Engineer: The target is a nuclear transport factor 2 family protein from Paenibacillus.

Target sequence: MLTSLANPIQKFIEATNDHNMKALLSVFNDSSVVSDHGRDFSGLKEIKEWADTYYIGMNVTLEIKEATGTGDNYFVSTVVTGDFEGGPFPFDFHFSVNNDVIACLEIIG

Starting minibinder sequence: SMGLLALLVKMVRVARALRERLGITREDSRRIVRVAYETFRKTGDEDVVLEYARRLREARSAEEVRRVIREEARRLQ

Modelled complex:
Amino acid sequence: MLTSLANPIQKFIEATNDHNMKALLSVFNDSSVVSDHGRDFSGLKEIKEWADTYYIGMNVTLEIKEATGTGDNYFVSTVVTGDFEGGPFPFDFHFSVNNDVIACLEIIG
Amino acid sequence: SMGLLALLVKMVRVARALRERLGITREDSRRIVRVAYETFRKTGDEDVVLEYARRLREARSAEEVRRVIREEARRLQ
């Protein structure tokens, strides 16, 4: 399942579960967008702020439940845990990949 | 508009403040956050969750907190 995903997505998931900010940021660039339910974080500075505040900073851990997609577009169904009471929480991640970089990540709960 | 992860962080902080002020249980804390998550997933409307958070912050006892949680949870059915 993880190995069926494009390389930058595999690295994103591994970095998330290692809580490794440097590795996480390495799969994005200044054209990348992370969109959390319609709230956009564009470019490396804003993506780092998002990750520091809401993602890596909350010790988010992903369990993959389902992964589908080919080429440049992937849908990954997950269960999120972390420094949140009341979990685990289902979250869907939509990835667009371009040139070994995540161009867009849309997070849907 | 606020993202879902940001909303969860807000609700965790609400629950922590209520634990300190009113001594609510860990189970109450978990329900606060779970109900907020479910409400946002169902409605897509952050204002509904923010009103729920306001009612929680205004609660004067653990019993009142539990009543607010139950009322919000019933709207999900």

Analyst: All structures and binding effects here are computed estimates, untested by experiment.

Engineer: The first mutant combines Leu5→Lys and Arg30→Gly. Leu5, in the binder's first helix, touches target Asp36, Trp50 and Phe91, and its backbone hydrogen-bonds to Asp36. Arg30, in the second helix, rests against target Glu85 and Gly86. Is stronger binding predicted?

Analyst: No, it appears far weaker, with no reliable bound arrangement. Burying a charge among aromatic rings could be costly, as could putting flexible glycine in a helix, but the effects can't be separated. The starting design remains the parent.

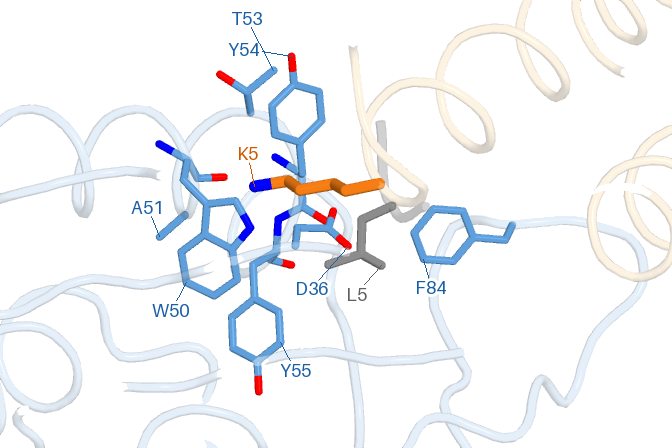
Leu5→Lys overlaid on the parent's pose near target Asp36, Trp50 and Tyr54, with the old side chain gray, the new one orange and target residues blue. Only one of the repeated predictions is pictured each time, with dashes for its possible hydrogen bonds; the description keeps to bonds found in a majority of the models.

Engineer: Next are Leu4→Tyr and Leu7→Ile in the first helix. Leu4 touches target Phe91 and Gly109, with a backbone hydrogen bond to Asp36, while Leu7 has no lasting contact. Does the pair strengthen modeled binding?

Analyst: Yes, and this mutant becomes the parent. Tyr4 keeps those contacts and adds target His37 and Ile108. Binder Leu5 gains target Tyr54, and binder Tyr37 gains Phe91. Ile7 stays off the interface, so the broader ring at position 4 is the likelier cause, though it isn't isolated.

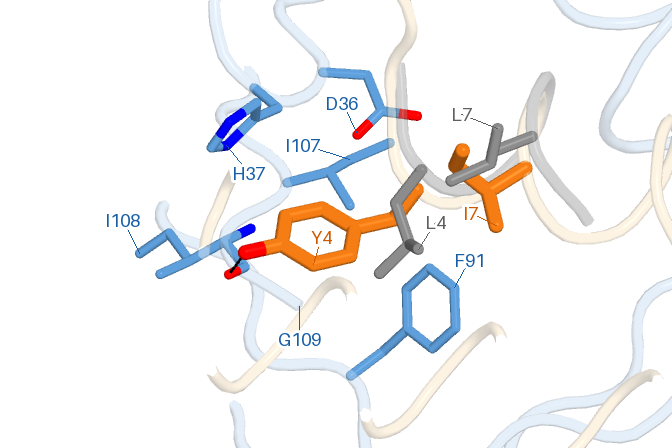
Leu4→Tyr and Leu7→Ile, with target His37, Phe91, Ile108 and Gly109.

Engineer: Binder Arg41, in the second helix, lies against target Pro90 and Gly109. Any predicted penalty from Arg41→Pro?

Analyst: Yes, a large one, so the parent stays. The model finds no convincing way to dock it. Proline lacks the amide hydrogen a helix needs, so it may distort this segment as well as removing arginine's reach.

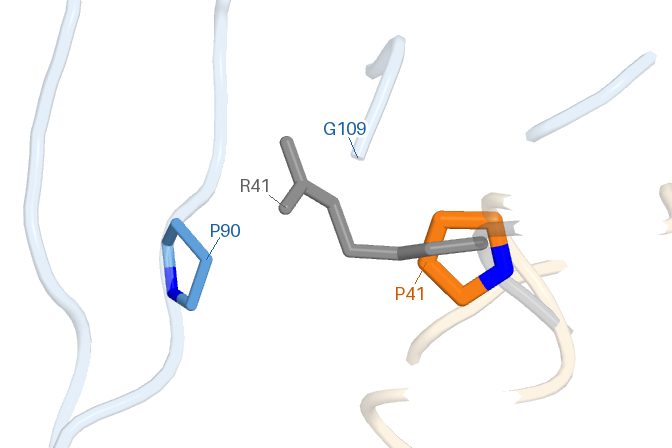
Arg41→Pro overlaid on the parent's pose beside target Pro90 and Gly109.

Engineer: Binder Leu5 now nestles against target Trp50, Tyr54 and Phe91. With Leu5→Pro, is the binder expected to be less sticky?

Analyst: Yes, much less, and Leu5 is kept. The binder docks differently, with Pro5 against target Cys104. Proline can't donate the backbone hydrogen bond to target Asp36 or fill leucine's space, which probably undoes the original fit.

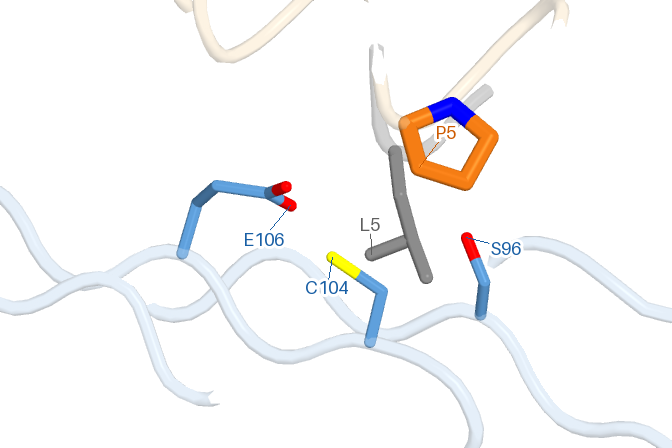
Leu5→Pro near target Ser96, Cys104 and Glu106, with the parent superimposed on the mutant's pose.

Engineer: Consider Ser1→Tyr with Gly44→Tyr, both in binder loops. Ser1 grazes target Arg39, and Gly44's backbone hydrogen-bonds to target His37. Is this a better predicted binder than the parent?

Analyst: No, a far poorer one, and neither is kept. Tyr1 only brushes target Gly38 and Arg39, while Tyr44 touches His37 without the hydrogen bond. The loop may need glycine's backbone freedom, but either substitution could be responsible.

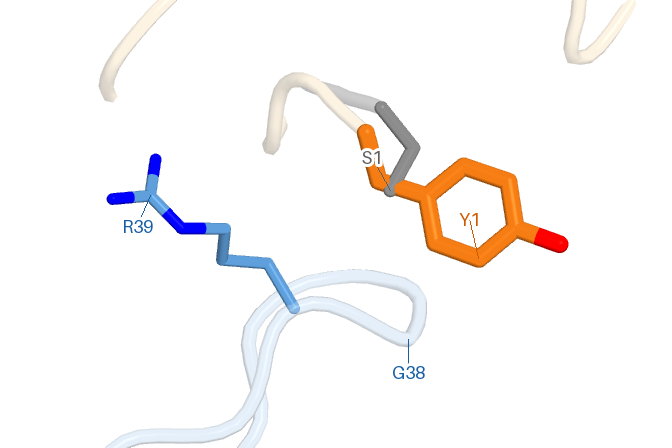
Ser1→Tyr beside target Gly38 and Arg39.

Engineer: Leu5→Tyr puts a ring where leucine meets target Trp50, Tyr54 and Phe91. Is it predicted to bind more strongly?

Analyst: No, it appears far weaker, so the parent stands. Tyr5 keeps the backbone bond and reaches target Tyr55, Val60, Phe84 and Ile107, but loses Trp50. Despite the extra neighbors, the ring may fit poorly or bury its hydroxyl without a partner.

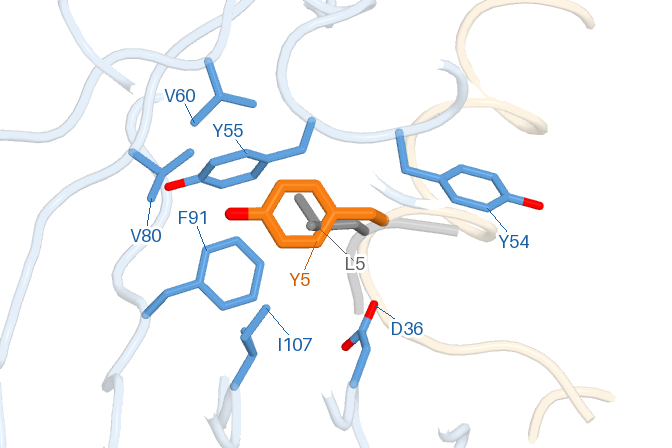
Leu5→Tyr among target Tyr54, Tyr55, Val60, Phe91 and Ile107.

Engineer: Take Gly3→Ser with Tyr4→Lys. Gly3, just before the binder's first helix, skims target Asp36 and His37, and Tyr4 covers His37, Phe91, Ile108 and Gly109. Do these strengthen computed binding?

Analyst: No, it gets much weaker, and both are dropped. Ser3 hydrogen-bonds to target Asp36, and Lys4 to the backbone of Pro90 and Gly109. However, Lys4 misses Ile108, binder Tyr37 loses Phe91, and binder Arg41 loses Gly109. The new bonds may not repay the lost ring packing, though serine could share the blame.

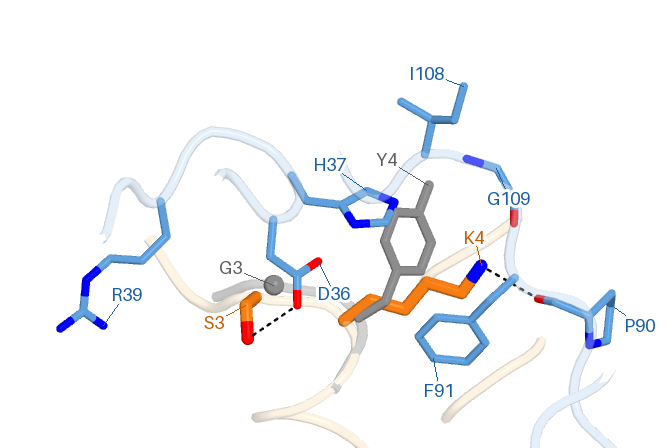
Gly3→Ser and Tyr4→Lys, with target Asp36, His37, Pro90, Phe91 and Gly109.

Engineer: Binder Tyr37, in the second helix, sits on target Phe89, Pro90 and Phe91 and hydrogen-bonds to Pro90's backbone. Any modeled penalty from Tyr37→Phe?

Analyst: None; it's a gain, and this is the new parent. Phe37 gives up the hydrogen bond, keeps the packing and adds target Gly109. On this greasy patch, the hydroxyl may have cost more to strip of water than its bond returned.

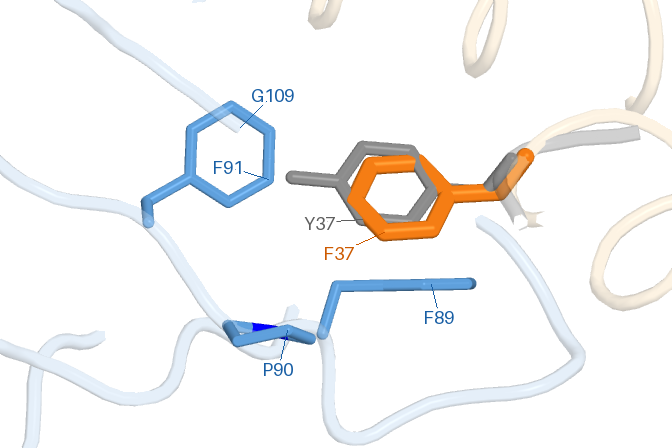
Tyr37→Phe against target Phe89, Pro90, Phe91 and Gly109.

Engineer: Binder Val12, in the first helix, touches target Phe84. Does Val12→Asn make the binder less sticky in the predictions?

Analyst: No, stickier, and Asn12 is carried forward. It still touches Phe84 and now hydrogen-bonds to the backbone of target Asp83 and Glu85. Binder Arg26 also forms a salt bridge with Glu85. The amide probably satisfies exposed backbone groups in this target loop, which valine cannot do.

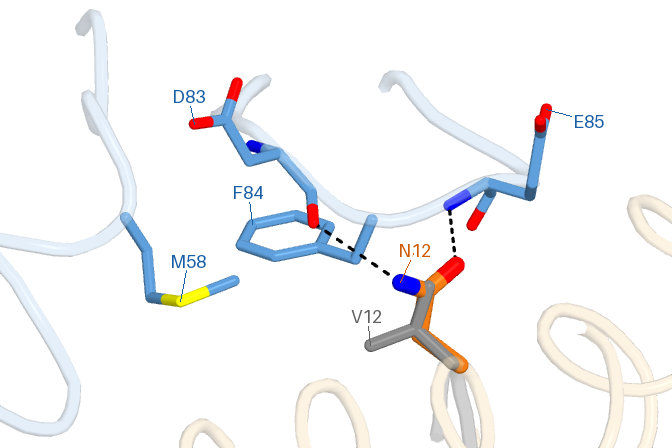
Val12→Asn beside target Asp83, Phe84 and Glu85.

Engineer: Tyr4→Phe removes the hydroxyl from the ring touching target His37, Phe91, Ile108 and Gly109. Is that expected to be a better binder than the parent?

Analyst: No, they're on par, so Tyr4 stays. Phe4 loses target Ile108, and binder Leu5 loses Tyr54, but the ring's other contacts hold. That suggests the ring matters more than its hydroxyl.

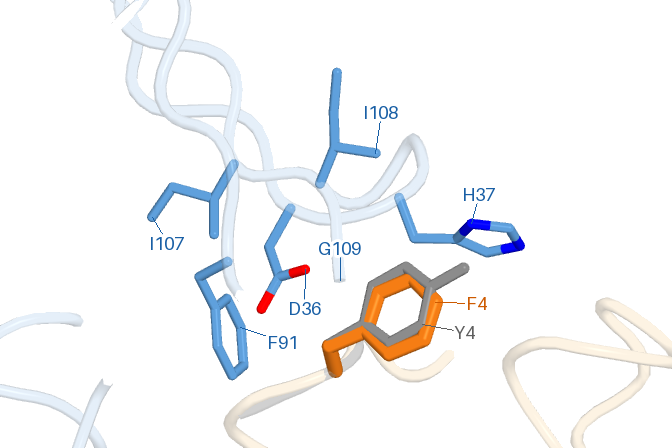
Tyr4→Phe with target His37, Phe91, Ile108 and Gly109.

Engineer: And Tyr4→Arg, replacing that same ring with a charged chain? Is stronger binding predicted?

Analyst: No, it appears weaker, and the parent is unchanged. Arg4 still touches target His37 and Phe91 and hydrogen-bonds to Gly109's backbone, but misses Ile108. Binder Phe37 and Arg41 both lose Gly109. As in the lysine mutant, a flexible cation seems to support the surrounding packing less well than a ring.

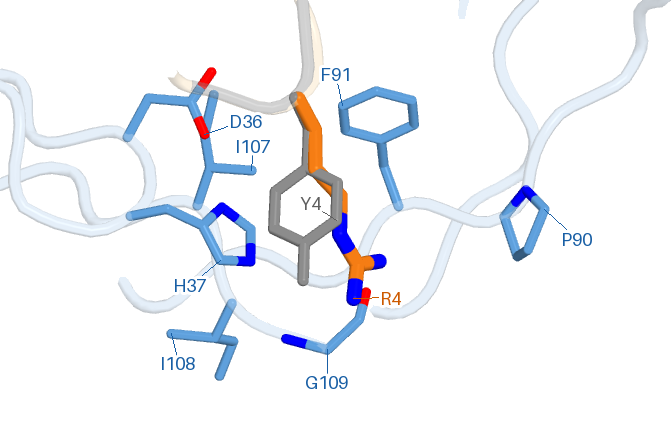
Tyr4→Arg with target His37, Phe91, Ile108 and Gly109.

Engineer: Binder Asn12 touches target Phe84 and bonds to the backbone on either side of it. Does Asn12→Glu strengthen modeled binding?

Analyst: No, it stays about the same, and Asn12 remains. Glu12 packs against target Asp83 and Phe84, keeping only the hydrogen bond to Glu85's backbone, while binder Arg26 packs against Glu85 too. Retaining that bond may be enough, even with a negative charge beside an acidic loop.

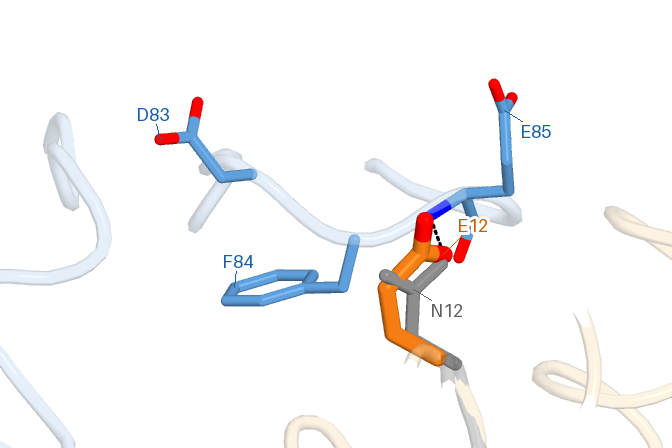
Asn12→Glu beside target Asp83, Phe84 and Glu85.

Engineer: Binder Ala6, in the first helix, leans on target Tyr54. Any computed penalty from Ala6→Gly?

Analyst: None, and no bonus either, so Ala6 stays. Gly6 makes only glancing contact with target Asp36 and Tyr54. The methyl group apparently contributes little.

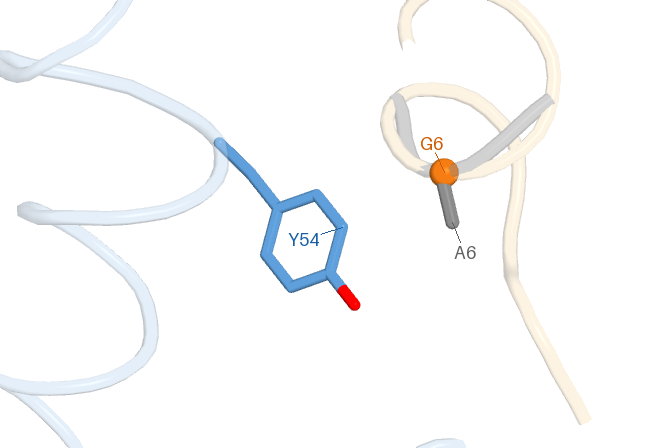
Ala6→Gly next to target Tyr54.

Engineer: Asn12→Ile replaces the amide bonded to target Asp83 and Glu85 with a hydrocarbon. Is the binder predicted to become less sticky?

Analyst: Yes, less sticky, so Asn12 is retained. Ile12 touches target Phe84 and Glu85 but forms neither hydrogen bond. Binder Arg30 loses Glu85, although binder Leu5 gains Phe84 and binder Arg16 bonds to Asp83's backbone. Together with valine and glutamate, this suggests position 12 benefits from its own hydrogen bond to the loop.

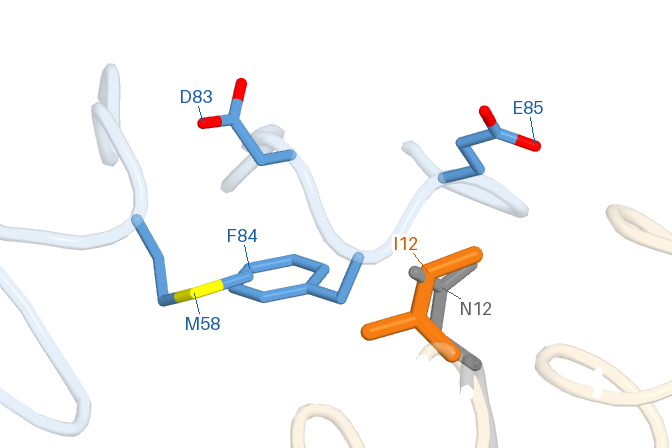
Asn12→Ile beside target Asp83, Phe84 and Glu85.

Engineer: Leu5→Tyr comes up again, now alongside binder Asn12 and Phe37. Leucine still touches target Trp50, Tyr54 and Phe91. Is this a better modeled binder than the parent?

Analyst: No, a poorer one, though the drop is smaller than before. Leu5 stays. Tyr5 makes its earlier contacts plus target Val80 and again loses Trp50, while binder Tyr4 loses Ile108. The bulky ring probably shifts its neighbors.

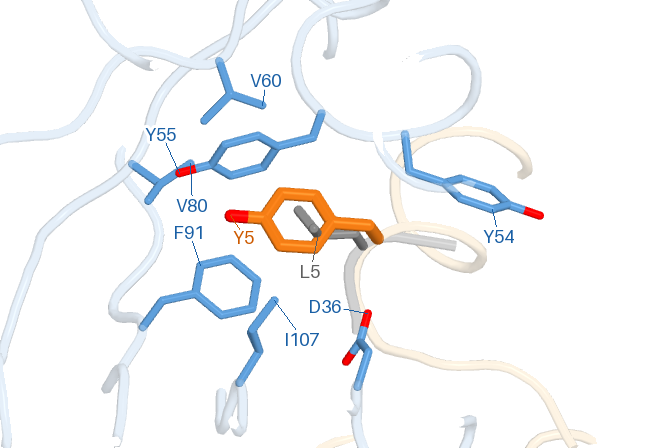
Leu5→Tyr among target Tyr54, Tyr55, Val60, Val80 and Phe91.

Engineer: Leu5→Ala shrinks the side chain in that aromatic pocket. Is it predicted to bind more strongly?

Analyst: No, it appears far weaker and isn't kept. Ala5 retains the backbone bond to target Asp36 and touches Tyr54, but reaches neither Trp50 nor Phe91. Binder Phe37 loses target Gly109, while binder Arg41 gains Pro90. The pocket is probably left underfilled, and the backbone bond alone doesn't compensate.

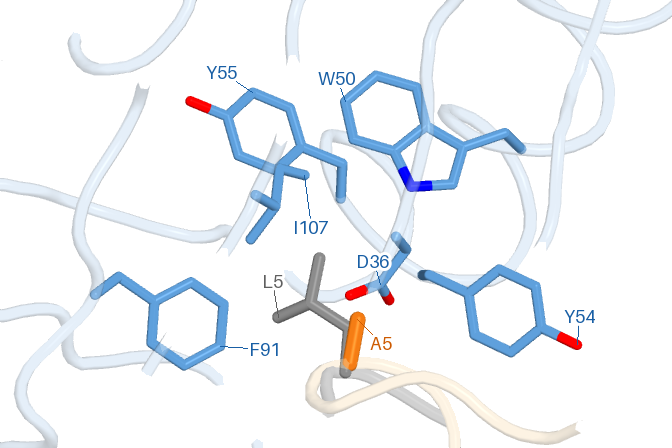
Leu5→Ala with target Asp36, Trp50, Tyr54 and Phe91.

Engineer: Leu5→Ile keeps the size of the side chain between target Trp50, Tyr54 and Phe91 but moves its branch. Does that strengthen computed binding?

Analyst: No, it gets weaker, so the parent holds. Ile5 keeps the Asp36 bond and touches target Tyr54 and Phe91, but trades Trp50 for Ile107. Shape seems to matter as well as greasiness, since no replacement modeled in this pocket preserves the Trp50 contact.

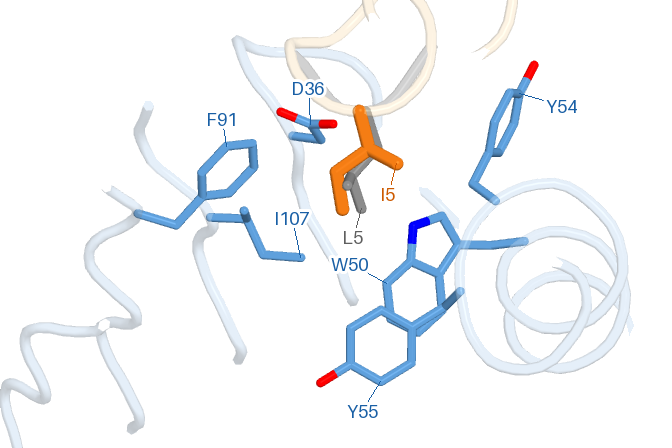
Leu5→Ile with target Trp50, Tyr54, Phe91 and Ile107.

Engineer: Which design comes out best overall?

Analyst: The one carrying Leu4→Tyr, Leu7→Ile, Val12→Asn and Tyr37→Phe. It is predicted to bind far better than the starting design, with a confidently modeled interface.

Final sequence: SMGYLAILVKMNRVARALRERLGITREDSRRIVRVAFETFRKTGDEDVVLEYARRLREARSAEEVRRVIREEARRLQ

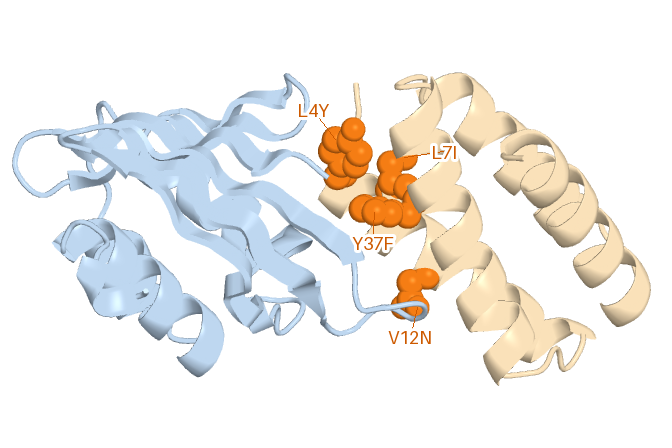
The final complex, with the target pale blue, the binder pale orange and side chains that differ from the start as orange spheres.

Engineer: What does this target want from a binder?

Analyst: The predictions favor a snug hydrophobic center with polar contacts at its edge. On the binder's first helix, that means leucine at position 5 against target Trp50, Tyr54 and Phe91, and tyrosine or phenylalanine at position 4 against His37 and Phe91. Both positions hydrogen-bond through their backbone to target Asp36. Position 12 suits asparagine or glutamate, bonding to the backbone of the target loop around Phe84.

On the second helix, position 37 favors phenylalanine over tyrosine against target Phe89, Pro90 and Phe91. Binder Leu8, Val9, Val33 and Phe40 add packing and Arg26 pairs with target Glu85, though none of these was varied.

The models argue against changing leucine's size or branching at position 5, a positive charge at 4, a branched hydrocarbon at 12, and proline at 5 or 41. Extra contacts alone don't predict tighter binding here; the side chain has to match the shape and polarity of its patch.